The target was mAFB alternative, from Neisseria.

Target sequence: MSLTVDGEMAGGNRPPKSITSNSKADASTQPSLQAQLIGEQISSGHAYNKHVIRQQEFTDLNINSPADFARHIENIVSHPTNMKELPRGRTAYWDDKTGTIVIRDKNSDDGGTAFRPTSGKKYYDDL

Starting antibody Fv (heavy chain H:, light chain L:, each numbered sequentially): VH: QVQLVESGGGLVKPGGSLRLSCVSSGFIIENYDMSWVRQAPGGGLEWVANIILNRDDKYYVDSVKGRFTSSRDNTKNSLFLQLNSLRAEDTGIYYCTRDANGFDNWGQGTLVTVSS VL: DVVLTQSPLSLPVILGQPASISCRSSQSLVTSNGVTWLNWFQQRPGQSPRRLIYKLSERSSGVPERFSGSGSGTDFTLEISRVEAEDVGIYYCMQSLQTTDTFGQGTKVEIK

Computed backbone of the complex, before any changes:
Amino acid sequence: MSLTVDGEMAGGNRPPKSITSNSKADASTQPSLQAQLIGEQISSGHAYNKHVIRQQEFTDLNINSPADFARHIENIVSHPTNMKELPRGRTAYWDDKTGTIVIRDKNSDDGGTAFRPTSGKKYYDDL
Amino acid sequence: QVQLVESGGGLVKPGGSLRLSCVSSGFIIENYDMSWVRQAPGGGLEWVANIILNRDDKYYVDSVKGRFTSSRDNTKNSLFLQLNSLRAEDTGIYYCTRDANGFDNWGQGTLVTVSS
Amino acid sequence: DVVLTQSPLSLPVILGQPASISCRSSQSLVTSNGVTWLNWFQQRPGQSPRRLIYKLSERSSGVPERFSGSGSGTDFTLEISRVEAEDVGIYYCMQSLQTTDTFGQGTKVEIK
Repeated sequence: MSLTVDGEMAGGNRPPKSITSNSKADASTQPSLQAQLIGEQISSGHAYNKHVIRQQEFTDLNINSPADFARHIENIVSHPTNMKELPRGRTAYWDDKTGTIVIRDKNSDDGGTAFRPTSGKKYYDDL
Repeated sequence: QVQLVESGGGLVKPGGSLRLSCVSSGFIIENYDMSWVRQAPGGGLEWVANIILNRDDKYYVDSVKGRFTSSRDNTKNSLFLQLNSLRAEDTGIYYCTRDANGFDNWGQGTLVTVSS
Repeated sequence: DVVLTQSPLSLPVILGQPASISCRSSQSLVTSNGVTWLNWFQQRPGQSPRRLIYKLSERSSGVPERFSGSGSGTDFTLEISRVEAEDVGIYYCMQSLQTTDTFGQGTKVEIK
């Protein structure tokens, strides 16, 4: 099963809240499971060491562990301020509240990256 | 404003090497995919190599795999292409490009001539 | 690899008249979210290429409205509604769906 924000895959399991007013929560739970997987994959890759540890981009958000970073990424992928497709099978998610971009890259061994560009939203707009 | 300036082309014999450089300004090079595109004399455009934003993932056209290496120096805002084991068919103009929804900015190109 | 095939390869045009260039892909360029990764470039004589159209139909900044792109998942068209002298050059389609990019062979546009 492929993930796209695309969002069709997953390791897949549980329905989220409100996704359904009826008991058939199937399709609406897949995006939240994909967001969780994306968060875990990116947080376990290069982005944590580069952007959280070395560049200390997230200290003001109290992100101090891979689990914190995974949750941050999951929240953004689940409820982005904006999102768009990029070339080569990638997706960008932007969060105005924290100035964070998440780039999901299915071709990357670690699933992509997440960081806070110094130019803010302009970077997202220019992609 | 975005600018890309290539250099390092020249005349070299088959089997030789060259190192192409692309100095960029007006954007942070690490934040965009960057590519090299070449054009043989009288010929069409061929994508050659890239380096992926934020990461050092690199992809190449099959004909240059193992011979060409793309790299980036973020402190100099510069992109490089190392051309090894050059062949006559590598002759052409080499363009540096920024990839923002497809190659939105191109340099002027640098000429590589591989001839005995 | 995705192969892009342009037609025609040589296109004589008349000033003020419409012109049309075709590009066909060996596989669909549409993603599951409906985005089509097909771009068009123009190379005027002696100049570097310039992007005209991206994502099938989006004109780049500064590109005149007489240029438009359209198509399906595998069949694409660049149209010039009224050809001007400055439109002389070679036009390329390109795909950005995969990790490797590929161009069509080019279509040379000349005033007849």

All structures and binding changes described here came from a computational model's assessment of each variant, and none was measured.

## Variant 1: H:L53

The first mutation was L to Y at position H:53, in CDR-H2. Binding was expected to fall sharply relative to the starting design. Leucine had rested against target I103, and tyrosine did too, but H:Y32 lost its contact with target L127. The larger, more rigid ring may have fitted poorly and shifted the neighbouring loop. Leucine was kept.

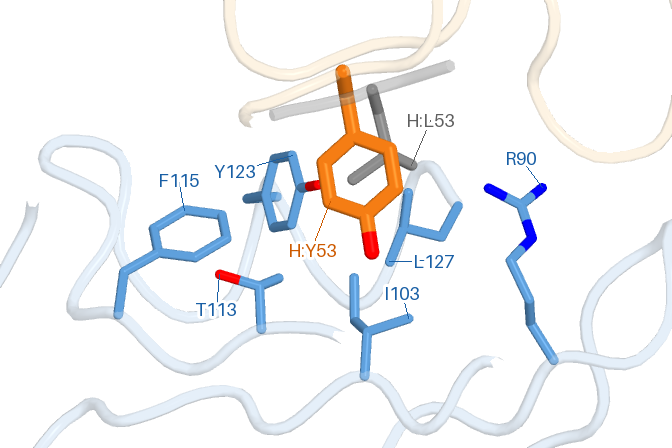
L to Y at H:53 near target I103, F115 and L127, with the old side chain gray, the new one orange and target residues blue. In every panel, a dashed line is a polar contact in that particular model; the text counts only contacts that most of the models share.

## Variant 2: H:A100

In CDR-H3, A to V at position H:100 gave a variant predicted to bind more tightly than the starting design. Alanine had only grazed target D126, whereas valine packed against target L127. Elsewhere, L:W37 gained a hydrogen bond to target E85, and H:N101 lost one to the backbone of target L127. The gain plausibly came from valine's extra methyl groups reaching a hydrophobic partner. This variant became the best design so far.

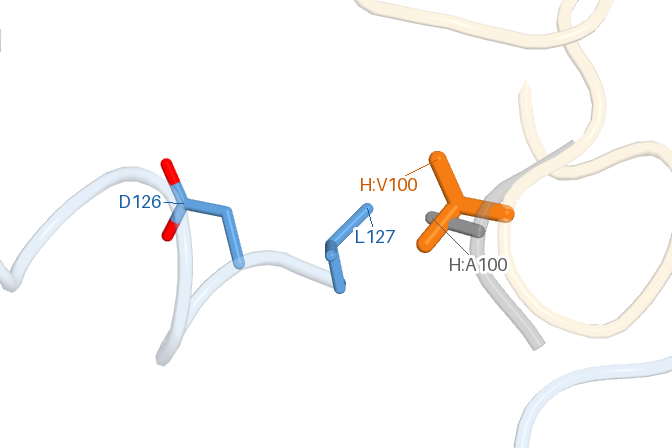
A to V at H:100, with target D126 and L127.

## Variant 3: H:R55

For R to M at position H:55, in CDR-H2, the model indicated improved binding. Arginine had lain against target H46 and D110, forming a salt bridge with the latter. Methionine packed against target H46 and G112, and neighbouring H:N54 gained a backbone hydrogen bond to target H46. A salt bridge does not always repay the cost of stripping water from its charges, so a shorter, neutral chain may have suited this site better. The mutation was carried forward alongside H:V100.

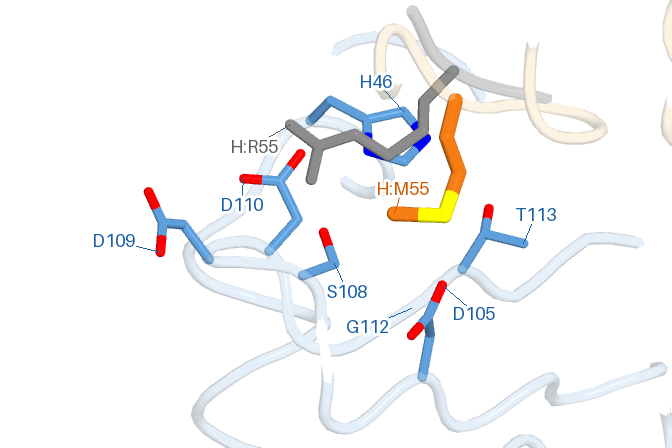
R to M at H:55, with target H46, D110 and G112.

## Variant 4: L:N33

With N to R at position L:33, in CDR-L1, binding was expected to stay about level with the best design so far. Asparagine had made a hydrogen bond to target E85, while arginine only brushed target M83 and E85. Placing a positive charge near the glutamate thus produced no salt bridge, and the lost hydrogen bond appeared to matter little. The mutation was not adopted.

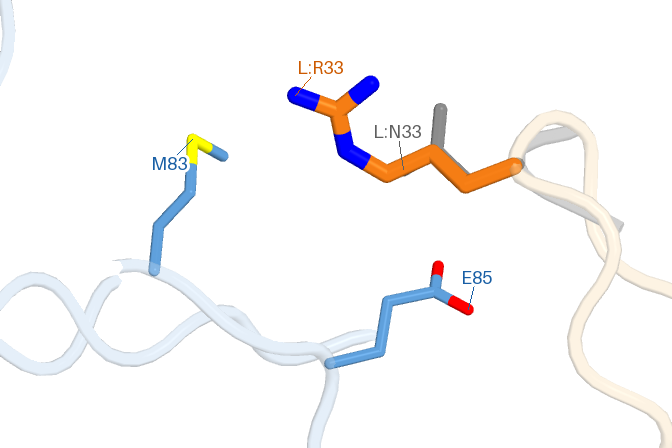
N to R at L:33, with target M83 and E85.

## Variant 5: H:N54

Compared with the best design so far, N to T at position H:54, in CDR-H2, was predicted to bind far more weakly. Asparagine had formed hydrogen bonds to target H51 and T113 while packing against T113 and F115. Threonine preserved the backbone hydrogen bond to target H46 and touched I103, G112 and T113, but lost the other hydrogen bonds and the F115 contact. Its new packing apparently could not replace the amide's interactions, and asparagine stayed.

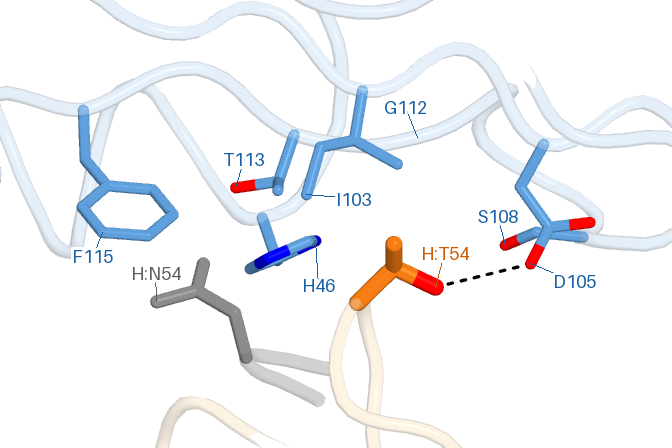
N to T at H:54, with target H46, I103, G112, T113 and F115.

## Variant 6: H:Y32

Modelling Y to F at position H:32, in CDR-H1, indicated essentially unaltered binding. Both rings lay against target Y123 and L127. Because the mutation removed only the hydroxyl group, the comparison suggested that the ring alone was sufficient for this hydrophobic patch. The best design so far kept its tyrosine.

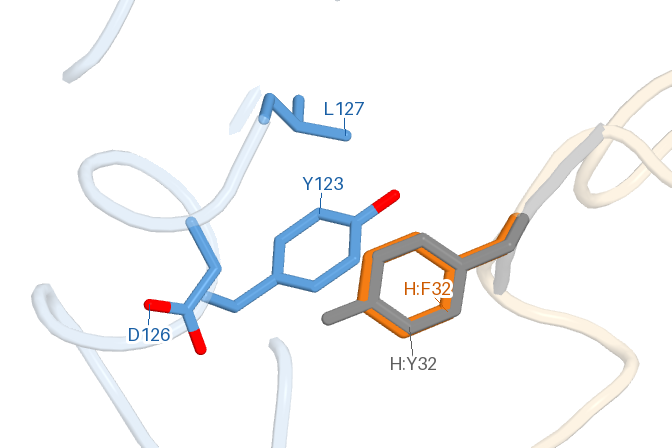
Y to F at H:32, with target Y123, D126 and L127.

## Variant 7: H:D57

After D to P at position H:57, in CDR-H2, binding was expected to decrease. Aspartate had sat close to the like charge of target D105, but had also made a hydrogen bond to target S108. Proline made no lasting contact. In addition, H:N54 lost its backbone hydrogen bond to target H46, and H:M55 lost contact with target G112. Any relief of repulsion was probably outweighed by the missing S108 bond or by proline's constraint on the loop backbone. The mutation was discarded.

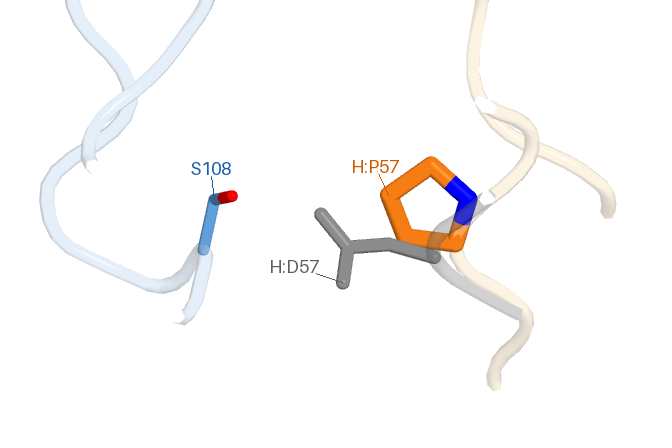
D to P at H:57, with target S108.

## Variant 8: H:M55

The variant with M to Q at position H:55 was predicted to bind about as well as the best design so far. Glutamine exchanged methionine's packing against target H46 and G112 for packing and a hydrogen bond with target D105. The backbone hydrogen bond from H:N54 to target H46 also disappeared. Since these neutral residues fared alike through different contacts, the earlier gain may have owed more to removing arginine's charge or bulk than to methionine itself. Methionine remained in place.

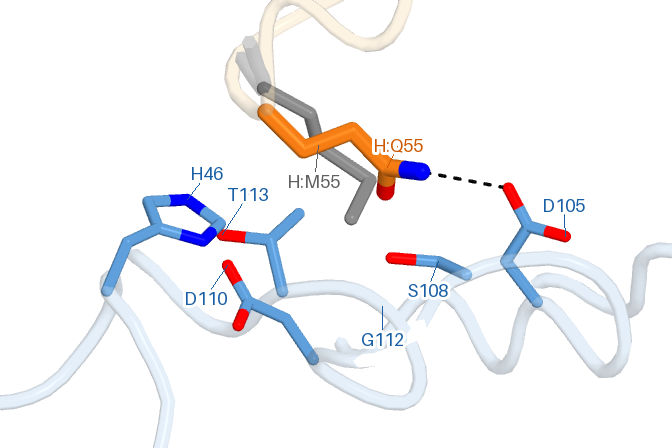
M to Q at H:55, with target H46, D105 and G112.

## Variant 9: H:N31

For N to Y at position H:31, in CDR-H1, the model showed no appreciable change in binding. Tyrosine retained asparagine's packing and backbone hydrogen bond with target Y123. It also reached target F115 and P117 and formed a hydrogen bond to the backbone of T118. The contacts did not explain why this larger footprint brought no benefit, and the mutation was set aside.

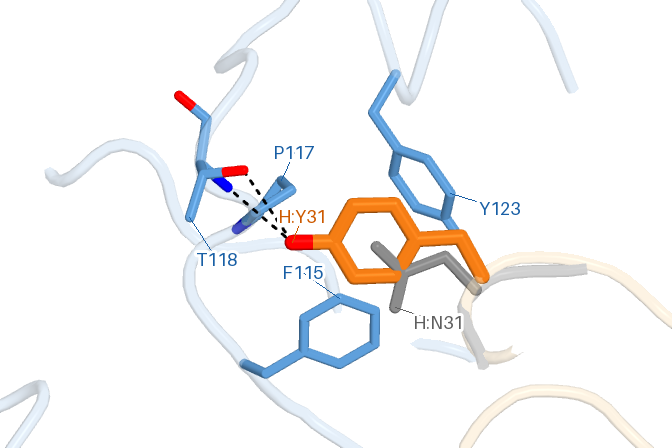
N to Y at H:31, with target F115, P117, T118 and Y123.

## Variant 10: H:I28

With I to T at position H:28, in CDR-H1, binding was expected to hold roughly steady. Isoleucine had made only glancing contact with target T118, and the smaller, more polar threonine had no consistent partner. This position seemed to lie at the rim of the interface, with little to lose. Isoleucine was retained.

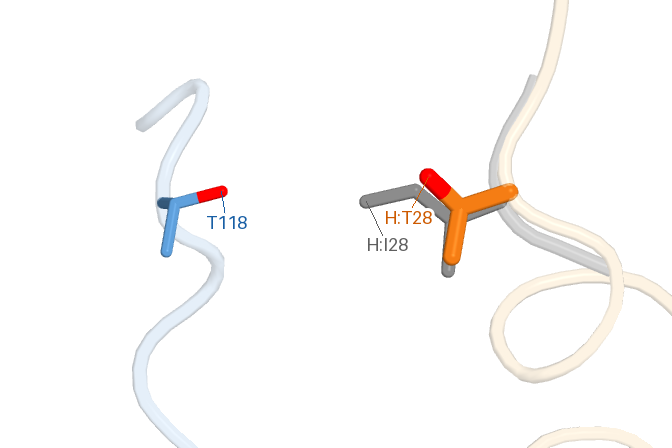
I to T at H:28, with target T118.

## Variant 11: L:Q98

In CDR-L3, Q to T at position L:98 gave about the same predicted binding as the best design so far. Glutamine and threonine both merely skimmed target R88. Shortening a polar side chain that was so loosely engaged probably changed little around the arginine. The mutation was not carried forward.

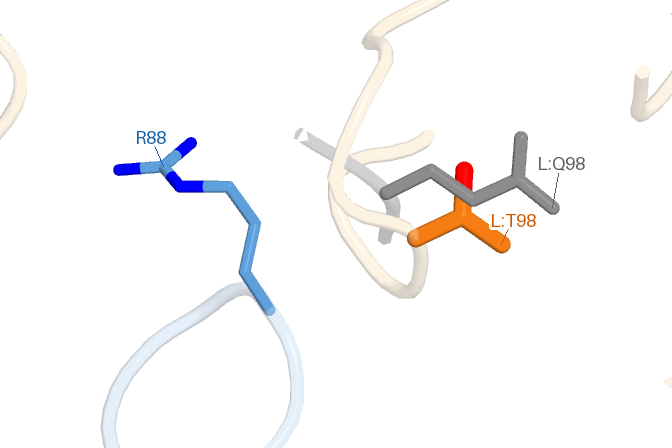
Q to T at L:98, with target R88.

## Variant 12: H:N54

Modelling N to S at position H:54 indicated severely impaired binding. Serine still touched target T113, but lost asparagine's hydrogen bonds to target H46, H51 and T113 and its packing against F115. Other contacts shifted too: H:I52 met target R88, H:M55 traded target G112 for D110, and H:Y32 left target L127.

Serine and threonine had now both caused large predicted losses, so threonine's branching was unlikely to be the sole cause. More probably, a short hydroxyl side chain lacked the reach and bonding geometry of the amide. Asparagine was again kept.

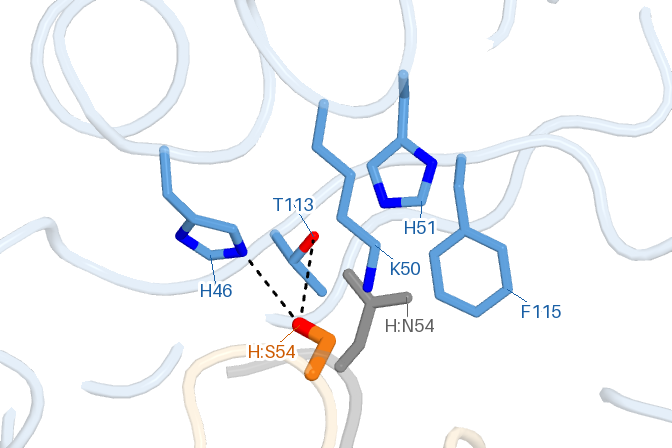
N to S at H:54, with target H46, H51, T113 and F115.

## Variant 13: H:N50

After N to K at position H:50, in CDR-H2, binding was expected to remain about level. Asparagine had scarcely reached target R88, whereas lysine put a like charge beside it. H:D33 lost its salt bridge to that arginine and L:T99 lost contact with target N107, while L:Q98 gained a backbone hydrogen bond to target R88. That bond may have offered some compensation, but the contacts did not fully explain the tolerance. The best design so far was unchanged.

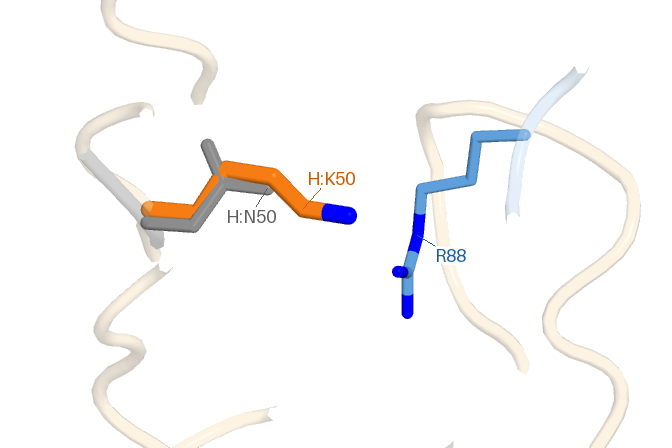
N to K at H:50, with target R88.

## Variant 14: L:W37

The variant with W to I at position L:37, in CDR-L1, was predicted to bind more weakly than the best design so far. Tryptophan had covered target E85, L86 and P87, whereas isoleucine reached only P87. L:K55 gained a hydrogen bond to the backbone of target E85, and H:Y32 lost contact with target L127. The broad, flat indole probably matched this strand in a way that a compact aliphatic chain could not. Tryptophan stayed.

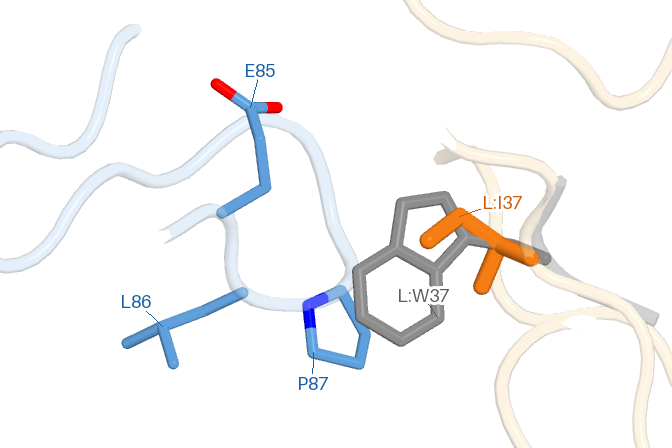
W to I at L:37, with target E85, L86 and P87.

## Variant 15: L:T31

For T to Y at position L:31, in CDR-L1, the model indicated impaired binding. Threonine had both packed against target E85 and formed a hydrogen bond with it. Tyrosine kept the packing and extended to target G89, but its hydrogen bond went to the G89 backbone instead. A hydroxyl held close to the charged glutamate may have been worth more than one at the end of a bulky ring. Threonine was retained.

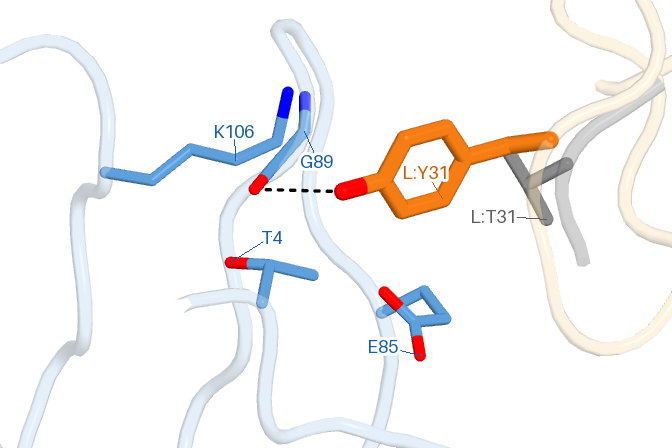
T to Y at L:31, with target E85 and G89.

## Variant 16: L:N33

With N to H at position L:33, binding was expected to stay close to that of the best design so far. Histidine gave up asparagine's hydrogen bond to target E85 and made only faint contact with it. As with arginine, the loss appeared harmless, suggesting that the glutamate's partners were not equally important. The mutation was not adopted.

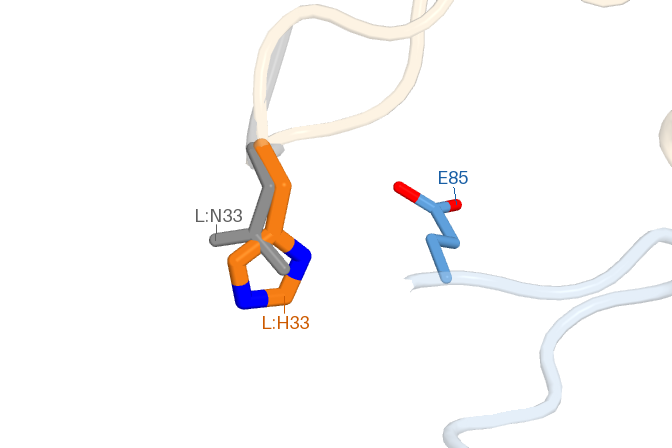
N to H at L:33, with target E85.

## Variant 17: H:N50

The variant with N to T at position H:50 and the best design so far were predicted to bind about equally. Threonine packed against target R88 and formed a hydrogen bond to it, where asparagine had hardly made contact. That arginine already had acidic partners in H:D33, H:D99 and L:D101, which may have made it insensitive to either threonine or lysine here. Asparagine remained.

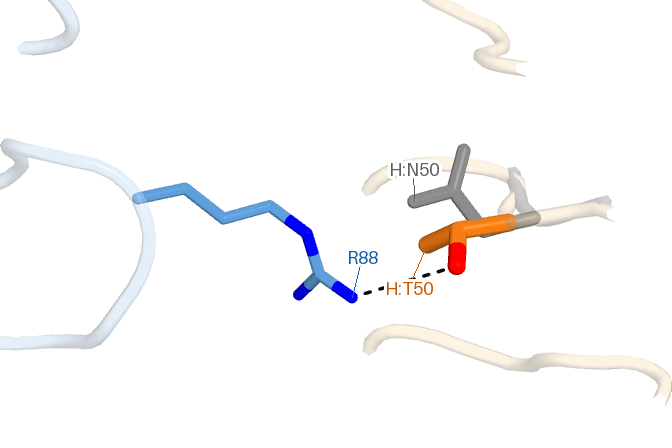
N to T at H:50, with target R88 and the old binder superimposed on the new pose.

## The resulting design

The best design overall combined A to V at position H:100 with R to M at position H:55. It was predicted to bind far better than the starting design, and its interface was modelled with confidence.

Final sequence: VH: QVQLVESGGGLVKPGGSLRLSCVSSGFIIENYDMSWVRQAPGGGLEWVANIILNMDDKYYVDSVKGRFTSSRDNTKNSLFLQLNSLRAEDTGIYYCTRDVNGFDNWGQGTLVTVSS VL: DVVLTQSPLSLPVILGQPASISCRSSQSLVTSNGVTWLNWFQQRPGQSPRRLIYKLSERSSGVPERFSGSGSGTDFTLEISRVEAEDVGIYYCMQSLQTTDTFGQGTKVEIK

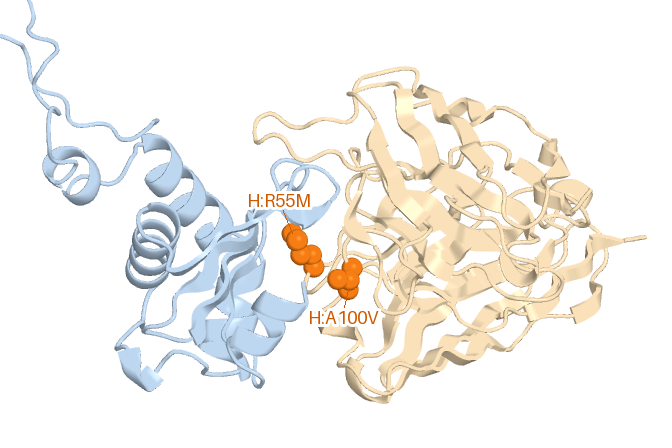
The final complex, with the target pale blue, the binder pale orange and the side chains that differ from the start shown as orange spheres.

## What the predictions favored

In the heavy chain, the predictions most strongly favored keeping asparagine at H:54, bonded to target H46, H51 and T113, and leucine at H:53, against target I103. They preferred a neutral, flexible chain such as methionine or glutamine at H:55, and valine over alanine at H:100, beside target L127. Either tyrosine or phenylalanine served at H:32.

In the light chain, they favored a broad aromatic ring at L:37 across target E85 to P87, and a small hydroxyl residue at L:31 beside target E85. Acidic H:D33, H:D99 and L:D101 surrounded target R88, and H:E30 paired with target K50, although none of these positions was mutated.

The substitutions tried at H:28, H:31, H:50, L:33 and L:98 made little difference, even when they added contacts. The predictions argued against tyrosine at H:53 or L:31, short hydroxyl residues at H:54, arginine at H:55, proline in place of aspartate at H:57, and a smaller aliphatic residue at L:37.